Target, a PqqD family protein of the HPr-rel-A system from Alphaproteobacteria (possibly a single domain of it): MSAGPNNDDWVWVANPDHYILHEIGDSTFAFSRVSGTTHMLNLVSRAMLDYLAEHPKTLTQIIAGFAAYLEVPPEECPSGVVRRLFGELDEVGLVERVEP

Starting antibody Fv: VH: DVQLQESGPSLVKPSQTLSLTCSVTGDSITSGRWSWIRKFPGNRLEYMGYVWGGDYTGYNPSLKSRISITRDTSKNQYYLDLNSVTTEDTATYYCANGSFDYWGQGTLVTVSA VL: DIVLTQSPATLSVTPGNSVSLSCRASQSIYDFLHWYQQKSHESPRLLIKFADERASGIPSRFSGSGSGTDFTLSINSVETEDFGMYFCQQSYRLLSTFGGGTKLEIK

A model of the two together, with the target as the first chain:
Amino acid sequence: MSAGPNNDDWVWVANPDHYILHEIGDSTFAFSRVSGTTHMLNLVSRAMLDYLAEHPKTLTQIIAGFAAYLEVPPEECPSGVVRRLFGELDEVGLVERVEP
Amino acid sequence: DVQLQESGPSLVKPSQTLSLTCSVTGDSITSGRWSWIRKFPGNRLEYMGYVWGGDYTGYNPSLKSRISITRDTSKNQYYLDLNSVTTEDTATYYCANGSFDYWGQGTLVTVSA
Amino acid sequence: DIVLTQSPATLSVTPGNSVSLSCRASQSIYDFLHWYQQKSHESPRLLIKFADERASGIPSRFSGSGSGTDFTLSINSVETEDFGMYFCQQSYRLLSTFGGGTKLEIK
Repeated sequence: MSAGPNNDDWVWVANPDHYILHEIGDSTFAFSRVSGTTHMLNLVSRAMLDYLAEHPKTLTQIIAGFAAYLEVPPEECPSGVVRRLFGELDEVGLVERVEP
Repeated sequence: DVQLQESGPSLVKPSQTLSLTCSVTGDSITSGRWSWIRKFPGNRLEYMGYVWGGDYTGYNPSLKSRISITRDTSKNQYYLDLNSVTTEDTATYYCANGSFDYWGQGTLVTVSA
Repeated sequence: DIVLTQSPATLSVTPGNSVSLSCRASQSIYDFLHWYQQKSHESPRLLIKFADERASGIPSRFSGSGSGTDFTLSINSVETEDFGMYFCQQSYRLLSTFGGGTKLEIK
């Protein structure tokens, strides 16, 4: 899901009904019921997934709030890092755009 | 265990607003999706809509702009307002959690002059 | 909107016999199809989630199958407690929809 104009006002969600999580050690394996594929998530990617599962958010809201969600200083979550983490979840089908 | 309980009037006059409360215990409504569903005479179920964390809502298009679903997280309650009711809004109203594995007992609301 | 069409509208069966109930979606909903039972004066009870997964506490005589657009609820050896309404529901979209229901009644 790349190439188009960056639209930070689109609403996204991680719908827990659409994936299954298995924790093995410090790693989380996420199976997408939509894509049928399994992906390994590190702690930060898992936190992003959980953050988006709390309720739908725009990318603007994710960028503004993710550092506080992690309880870290804002400089540890610059917008580029947040966008990359989000984009990885989108590429593997673990988050979805909420249709208007 | 999670429990949901509907409350509100059992009789509403046409053109008025139907207002119902769902009280939730055993889980917090601060996150997740919380729904309203109704069952008409004749056993048809209609999904009415939801409120989610961050006060995000989604509504059945057939109810257009006359529905509003809101919440009060300090009371762990969420609400249904249905404006301009007619006799066709007579139904049993249910609240349910996002996975629909917990439902309230249902409350019959009759719309009659 | 995703329309779910249930058939038949009414199904009469003698206890001990087996039945199948159909639900068809107007577009693919993958496996995001759930089945509910509702008896008179009760709230709906989740039977099958995600097309084929029995919910906790549901007897093994209930089973589900299907994916995409065509789904089936099967009840082996119907018992007298099984009579009532059966609904399918899709959760592929955040705005869910229900099928029109199948009434299971004694023959």

The site consists mostly of loops, with Ala53 and Glu54 in a helix. Target residues carry no prefix, while H: and L: mark the antibody's heavy and light chains, each numbered sequentially. All structures and effects on binding described here are computed, and none is measured in the laboratory.

In CDR-H2, H:Trp52 lies against Val13, His55 and Pro56 and hydrogen-bonds to the Glu54 backbone, while H:Tyr56 covers Val11, Pro56 and Val98. L:Leu94 also meets Val98. Arg33 forms salt bridges with L:Asp31 and L:Glu53 and is flanked by L:Phe32 and L:Phe50. Each step mutates the parent, the best design so far, which is initially this Fv.

## Step 1: H:G53P

H:G53P is predicted to be damaging. The parent's glycine only grazes Glu54 and His55, yet with proline the antibody cannot be placed reliably on the target. Proline restricts the backbone and may distort the loop beside H:Trp52.

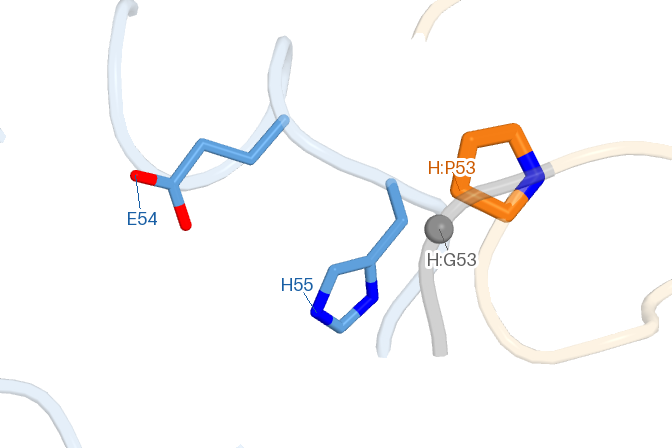
H:G53P near Glu54 and His55, with the old side chain gray, the new one orange and target residues blue. Throughout, dashed lines are the polar contacts of just the one model drawn; the text follows the consensus of the predictions, so the two can differ.

## Step 2: H:W52R + L:F32R

With H:W52R + L:F32R, predicted binding is weaker. The tryptophan's contacts are at stake, as are those of L:Phe32 with His18, Arg33 and Val34, and no dependable binding arrangement emerges. Both changes replace an aromatic face with a flexible cation, one of them beside the positive Arg33. Either could be responsible.

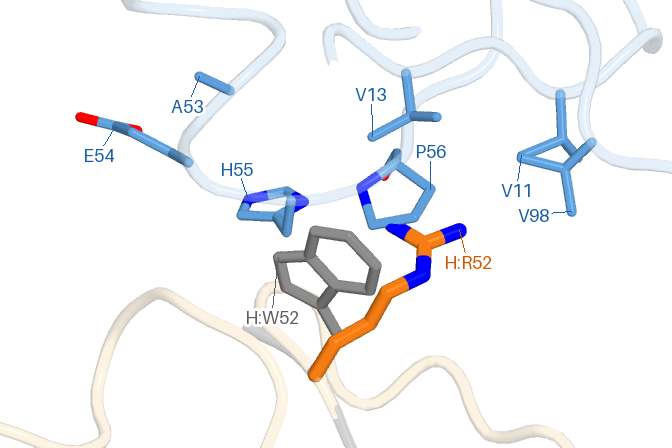
H:W52R, laid onto the earlier design's pose, with Val13, His55, Pro56 and nearby target residues.

## Step 3: H:W52Y + L:L94T

The H:W52Y + L:L94T variant is expected to be a weaker binder. Its position on the target is uncertain, so we can only reason from the parent. Tyrosine is aromatic but lacks the indole's breadth and its NH donor, and threonine offers Val98 less nonpolar surface than leucine does.

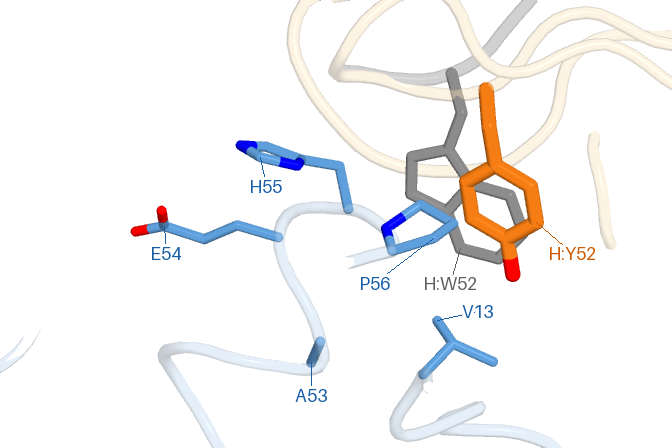
H:W52Y beside Val13, Ala53, Glu54, His55 and Pro56.

## Step 4: H:S31L

H:S31L is predicted to be tolerated, with no clear gain. In CDR-H1, serine's marginal contact with Glu54 becomes fuller packing by leucine. A nonpolar group against a charged residue probably earns little, and the parent is kept.

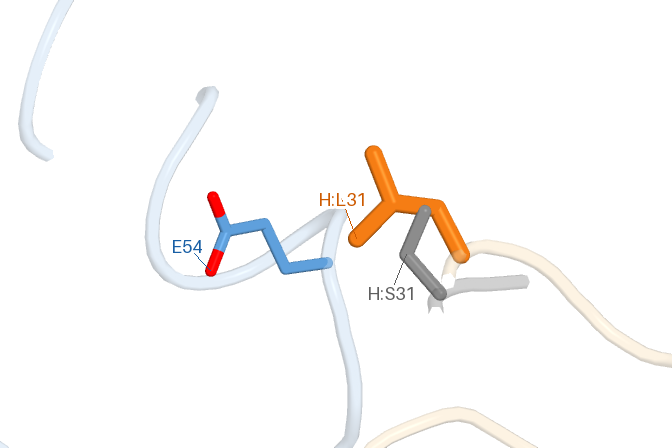
H:S31L next to Glu54.

## Step 5: H:Y56K + L:L94Y

H:Y56K + L:L94Y is inferior by the score. Both original residues contact Val98, and the variant yields no trustworthy model of the complex. Lysine brings charge to a nonpolar patch and tyrosine may crowd the leucine's space, but their effects cannot be separated.

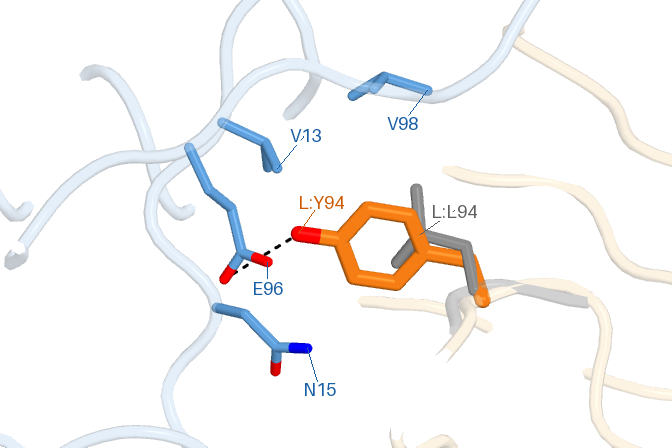
L:L94Y with Val13, Asn15, Glu96 and Val98.

## Step 6: H:G53Y + L:L94V

H:G53Y + L:L94V weakens predicted binding. How this variant would sit is unresolved. A large ring replaces the glycine near Glu54 and His55, where it may not fit, and the shorter valine may fall short of Val98.

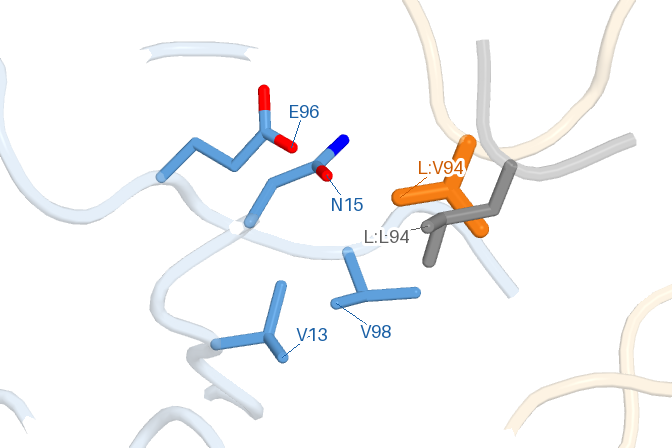
L:L94V with Val13, Asn15, Glu96 and Val98.

## Step 7: H:W52S + L:F50W

The pair H:W52S + L:F50W is predicted to be damaging. Serine removes the ring spanning Val13, His55 and Pro56, while tryptophan enlarges the CDR-L2 residue lying against Asp17 and Arg33. With no credible placement to inspect, a cavity and crowding are both possible explanations.

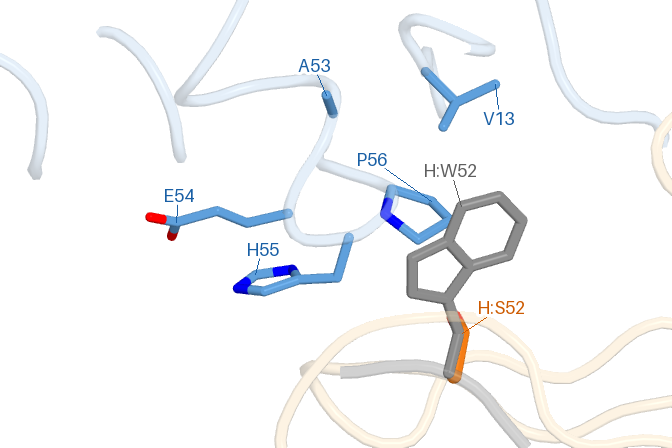
H:W52S beside Val13, Ala53, Glu54, His55 and Pro56.

## Step 8: H:Y56D

H:Y56D is expected to make a weaker binder. Tyrosine covers Val11, Pro56 and Val98, whereas the aspartate variant has no well-defined position on the target. This single change suggests that a short, charged side chain suits the nonpolar patch poorly, since a carboxylate is costly to strip of water.

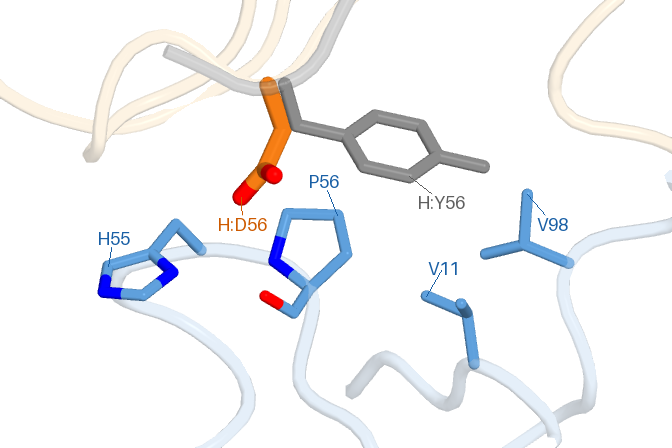
H:Y56D facing Val11, His55, Pro56 and Val98.

## Step 9: L:Y30H + L:Y92K

With L:Y30H + L:Y92K, predicted binding is stronger. L:Tyr30 only brushes Val34, and the histidine makes no persistent contact. L:Lys92 skims His18, as the tyrosine did. The new interaction is next door, where the L:Ser91 backbone hydrogen-bonds to His18. A small adjustment of CDR-L3 may explain the gain, though neither mutation can be credited alone. Both enter the parent.

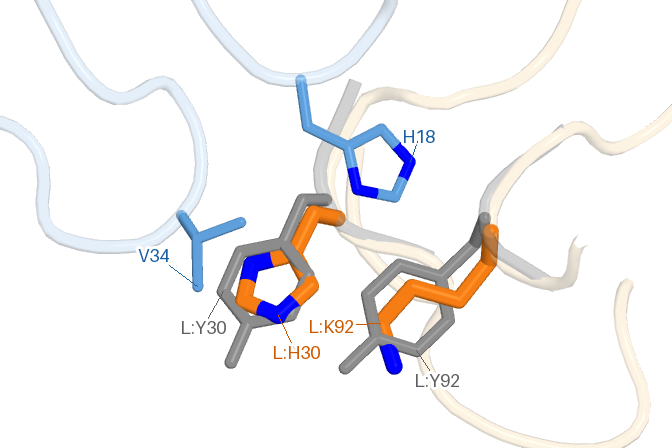
L:Y92K and L:Y30H with His18 and Val34.

## Step 10: H:G54N + H:Y56V

H:G54N + H:Y56V leaves predicted binding about the same. Where glycine scarcely reached His55, asparagine rests against it and hydrogen-bonds to both it and the Pro56 backbone. Valine keeps the tyrosine's contact with Pro56 but not with Val11. H:Gly32 gains a backbone-to-backbone hydrogen bond with Glu54, while H:Trp52 loses its bond to that residue. Gains and losses plausibly cancel, and neither mutation is retained.

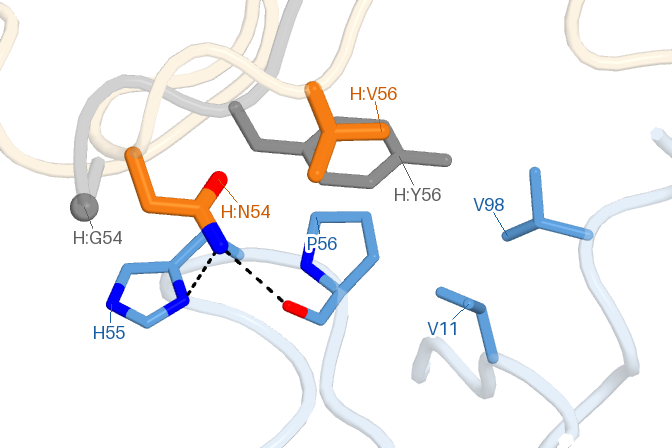
H:Y56V and H:G54N with Val11, His55, Pro56 and Val98.

## Step 11: L:F50L

L:F50L is inferior to the parent by the score. Both side chains lie against Arg33, so the contacts alone do not explain this. One likely reason is that an aromatic ring can make a cation–π interaction with arginine, which leucine cannot.

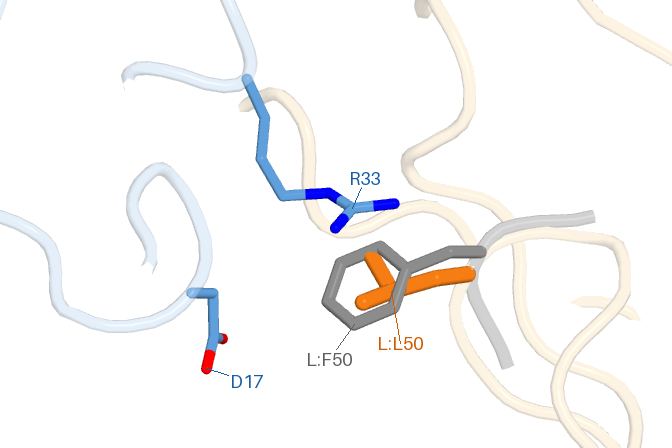
L:F50L beside Asp17 and Arg33.

## Step 12: L:S91R

L:S91R is predicted to be tolerated, without improvement. Arginine keeps the backbone hydrogen bond to His18 and adds a salt bridge with Asp17. The cost of desolvating and ordering the charged groups may offset their attraction. The parent retains serine.

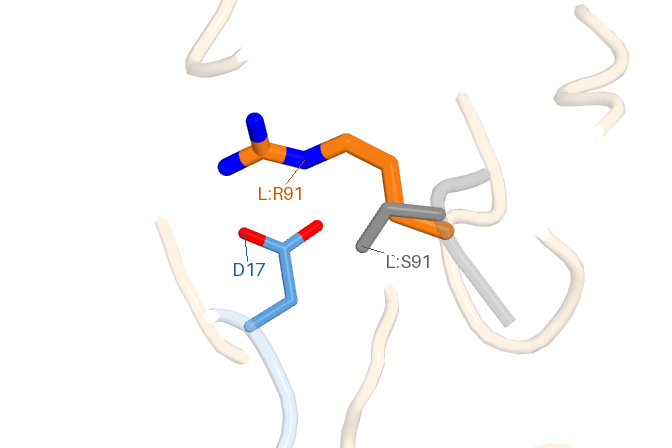
L:S91R with Asp17.

## Step 13: H:G54R

For H:G54R, predicted binding is essentially unchanged. Glycine's slight contact with His55 gives way to an arginine with no lasting partner. H:Trp52 gains contact with Asn15 and a hydrogen bond to the Ala53 backbone, without net benefit. The position appears to have room for a long side chain, but the mutation is not carried forward.

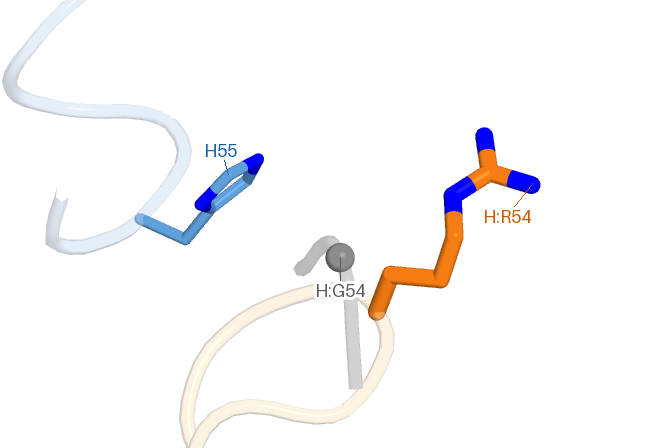
H:G54R near His55.

## Step 14: H:W52F + H:Y56Q

H:W52F + H:Y56Q is expected to give a much weaker binder. The complex can no longer be modelled with confidence. Phenylalanine cannot donate the tryptophan's hydrogen bond to the Glu54 backbone, and glutamine puts a polar amide by Val11 and Pro56. Changing both aromatics around Pro56 together may explain the size of the loss.

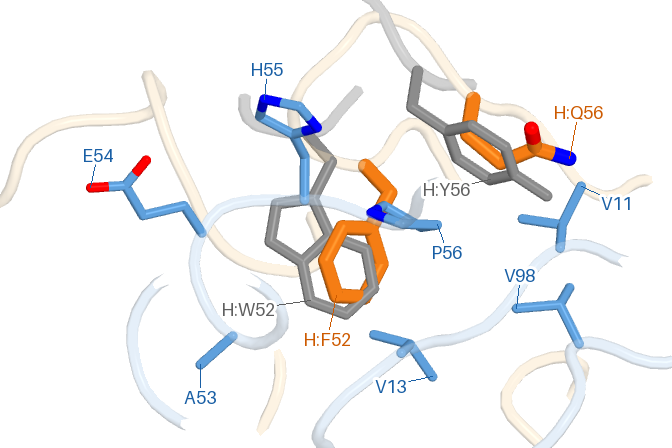
H:W52F and H:Y56Q with Val11, Val13, Glu54, His55, Pro56 and nearby target residues.

## Step 15: H:G53I

H:G53I is predicted to be damaging. Isoleucine presses against Glu54, which glycine hardly reached, while H:Tyr56 trades its Val11 contact for one with His55. Taken with proline and tyrosine, this suggests that the loop depends on glycine's small size or backbone freedom here.

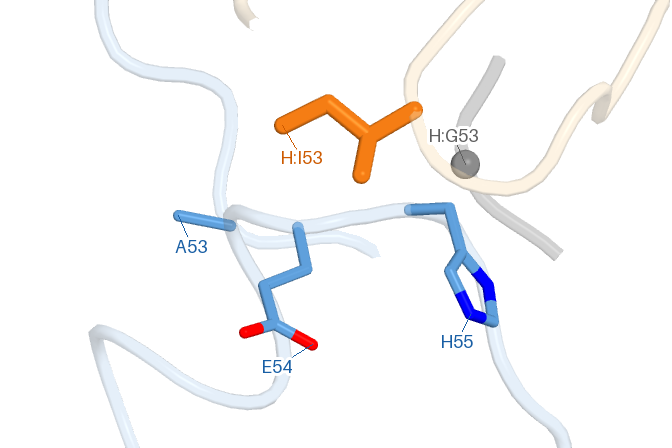
H:G53I beside Ala53, Glu54 and His55.

## Step 16: H:G54Y

H:G54Y is predicted to be advantageous. Tyrosine turns glycine's glancing contact with His55 into substantial packing. Its flat ring probably offers the imidazole a broader, steadier surface than asparagine or arginine does. This variant becomes the parent.

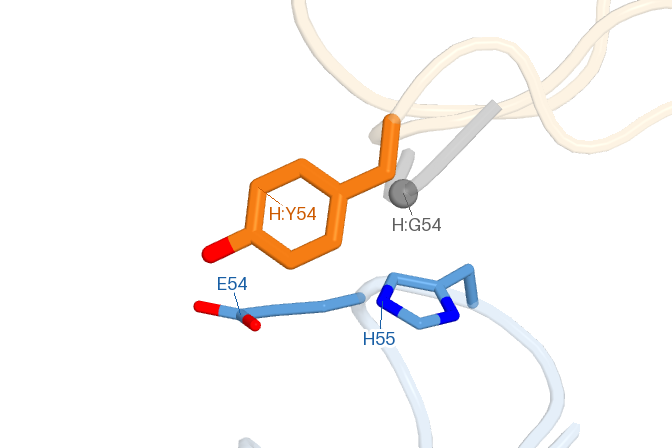
H:G54Y with Glu54 and His55.

## Step 17: H:G32Y + L:S91R

H:G32Y + L:S91R is superior by the score. In CDR-H1, a glycine with no consistent contact becomes a tyrosine resting on Pro16. L:Arg91 again bridges to Asp17 and preserves the backbone bond to His18. H:Tyr54 also gains a hydrogen bond to Glu54, and L:Leu94 now reaches Val13 and Asn15.

L:S91R alone was neutral in an earlier parent, which hints at a role for the tyrosine, but H:G32Y is never tested separately and the two may cooperate. Both are kept.

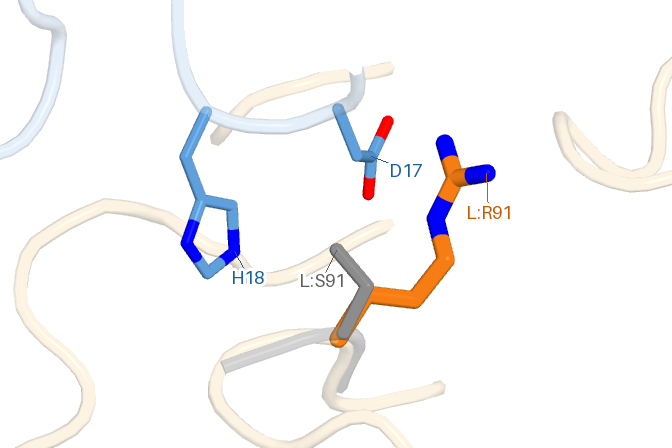
L:S91R with Asp17 and His18.

## The resulting design and its target

The best design overall: VH: DVQLQESGPSLVKPSQTLSLTCSVTGDSITSYRWSWIRKFPGNRLEYMGYVWGYDYTGYNPSLKSRISITRDTSKNQYYLDLNSVTTEDTATYYCANGSFDYWGQGTLVTVSA VL: DIVLTQSPATLSVTPGNSVSLSCRASQSIHDFLHWYQQKSHESPRLLIKFADERASGIPSRFSGSGSGTDFTLSINSVETEDFGMYFCQQRKRLLSTFGGGTKLEIK

It carries H:G32Y + H:G54Y + L:Y30H + L:Y92K + L:S91R. Its predicted binding is much stronger than that of the starting Fv, although the modelled interface is only moderately certain.

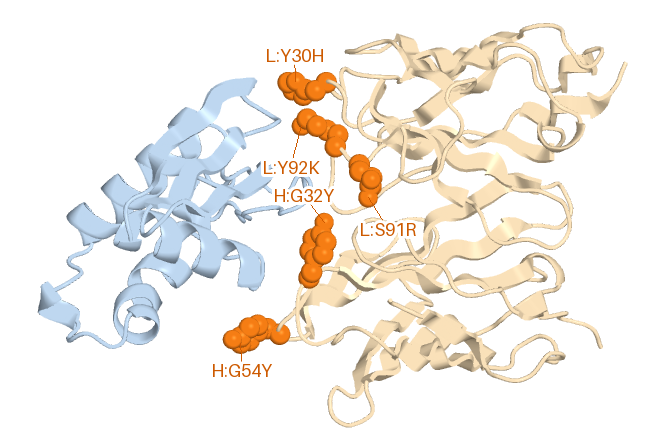
The final complex, with the target pale blue, the antibody pale orange and side chains that differ from the start as orange spheres.

The predictions favor aromatic cover over Val13, His55 and Pro56. H:Trp52 spans all three and hydrogen-bonds to the Ala53 and Glu54 backbone. Every variant replacing it fares worse, though each also carries a second mutation. H:Tyr54 adds a ring against His55, and H:Tyr56 supplies nonpolar contact with Pro56, where valine is tolerated alongside H:Asn54. H:Gly53 is best left as glycine.

On the neighboring loops, the favored design pairs charges and supports them with rings. Asp17 takes salt bridges from H:Arg33 and L:Arg91, whose backbone bonds to His18, and H:Tyr32 covers Pro16. The target's Arg33 pairs with L:Glu53 and is flanked by L:Phe32 and L:Phe50. L:Leu94 provides aliphatic contact with Val13, Asn15 and Val98, although its importance is never tested alone.

The predictions argue against bulk or rigidity in place of H:Gly53, charge in place of H:Tyr56, smaller substitutes for H:Trp52, and loss of the ring at L:Phe50. They also caution against assuming that a new contact helps, since an added salt bridge or extra packing against Glu54 can leave computed binding no stronger.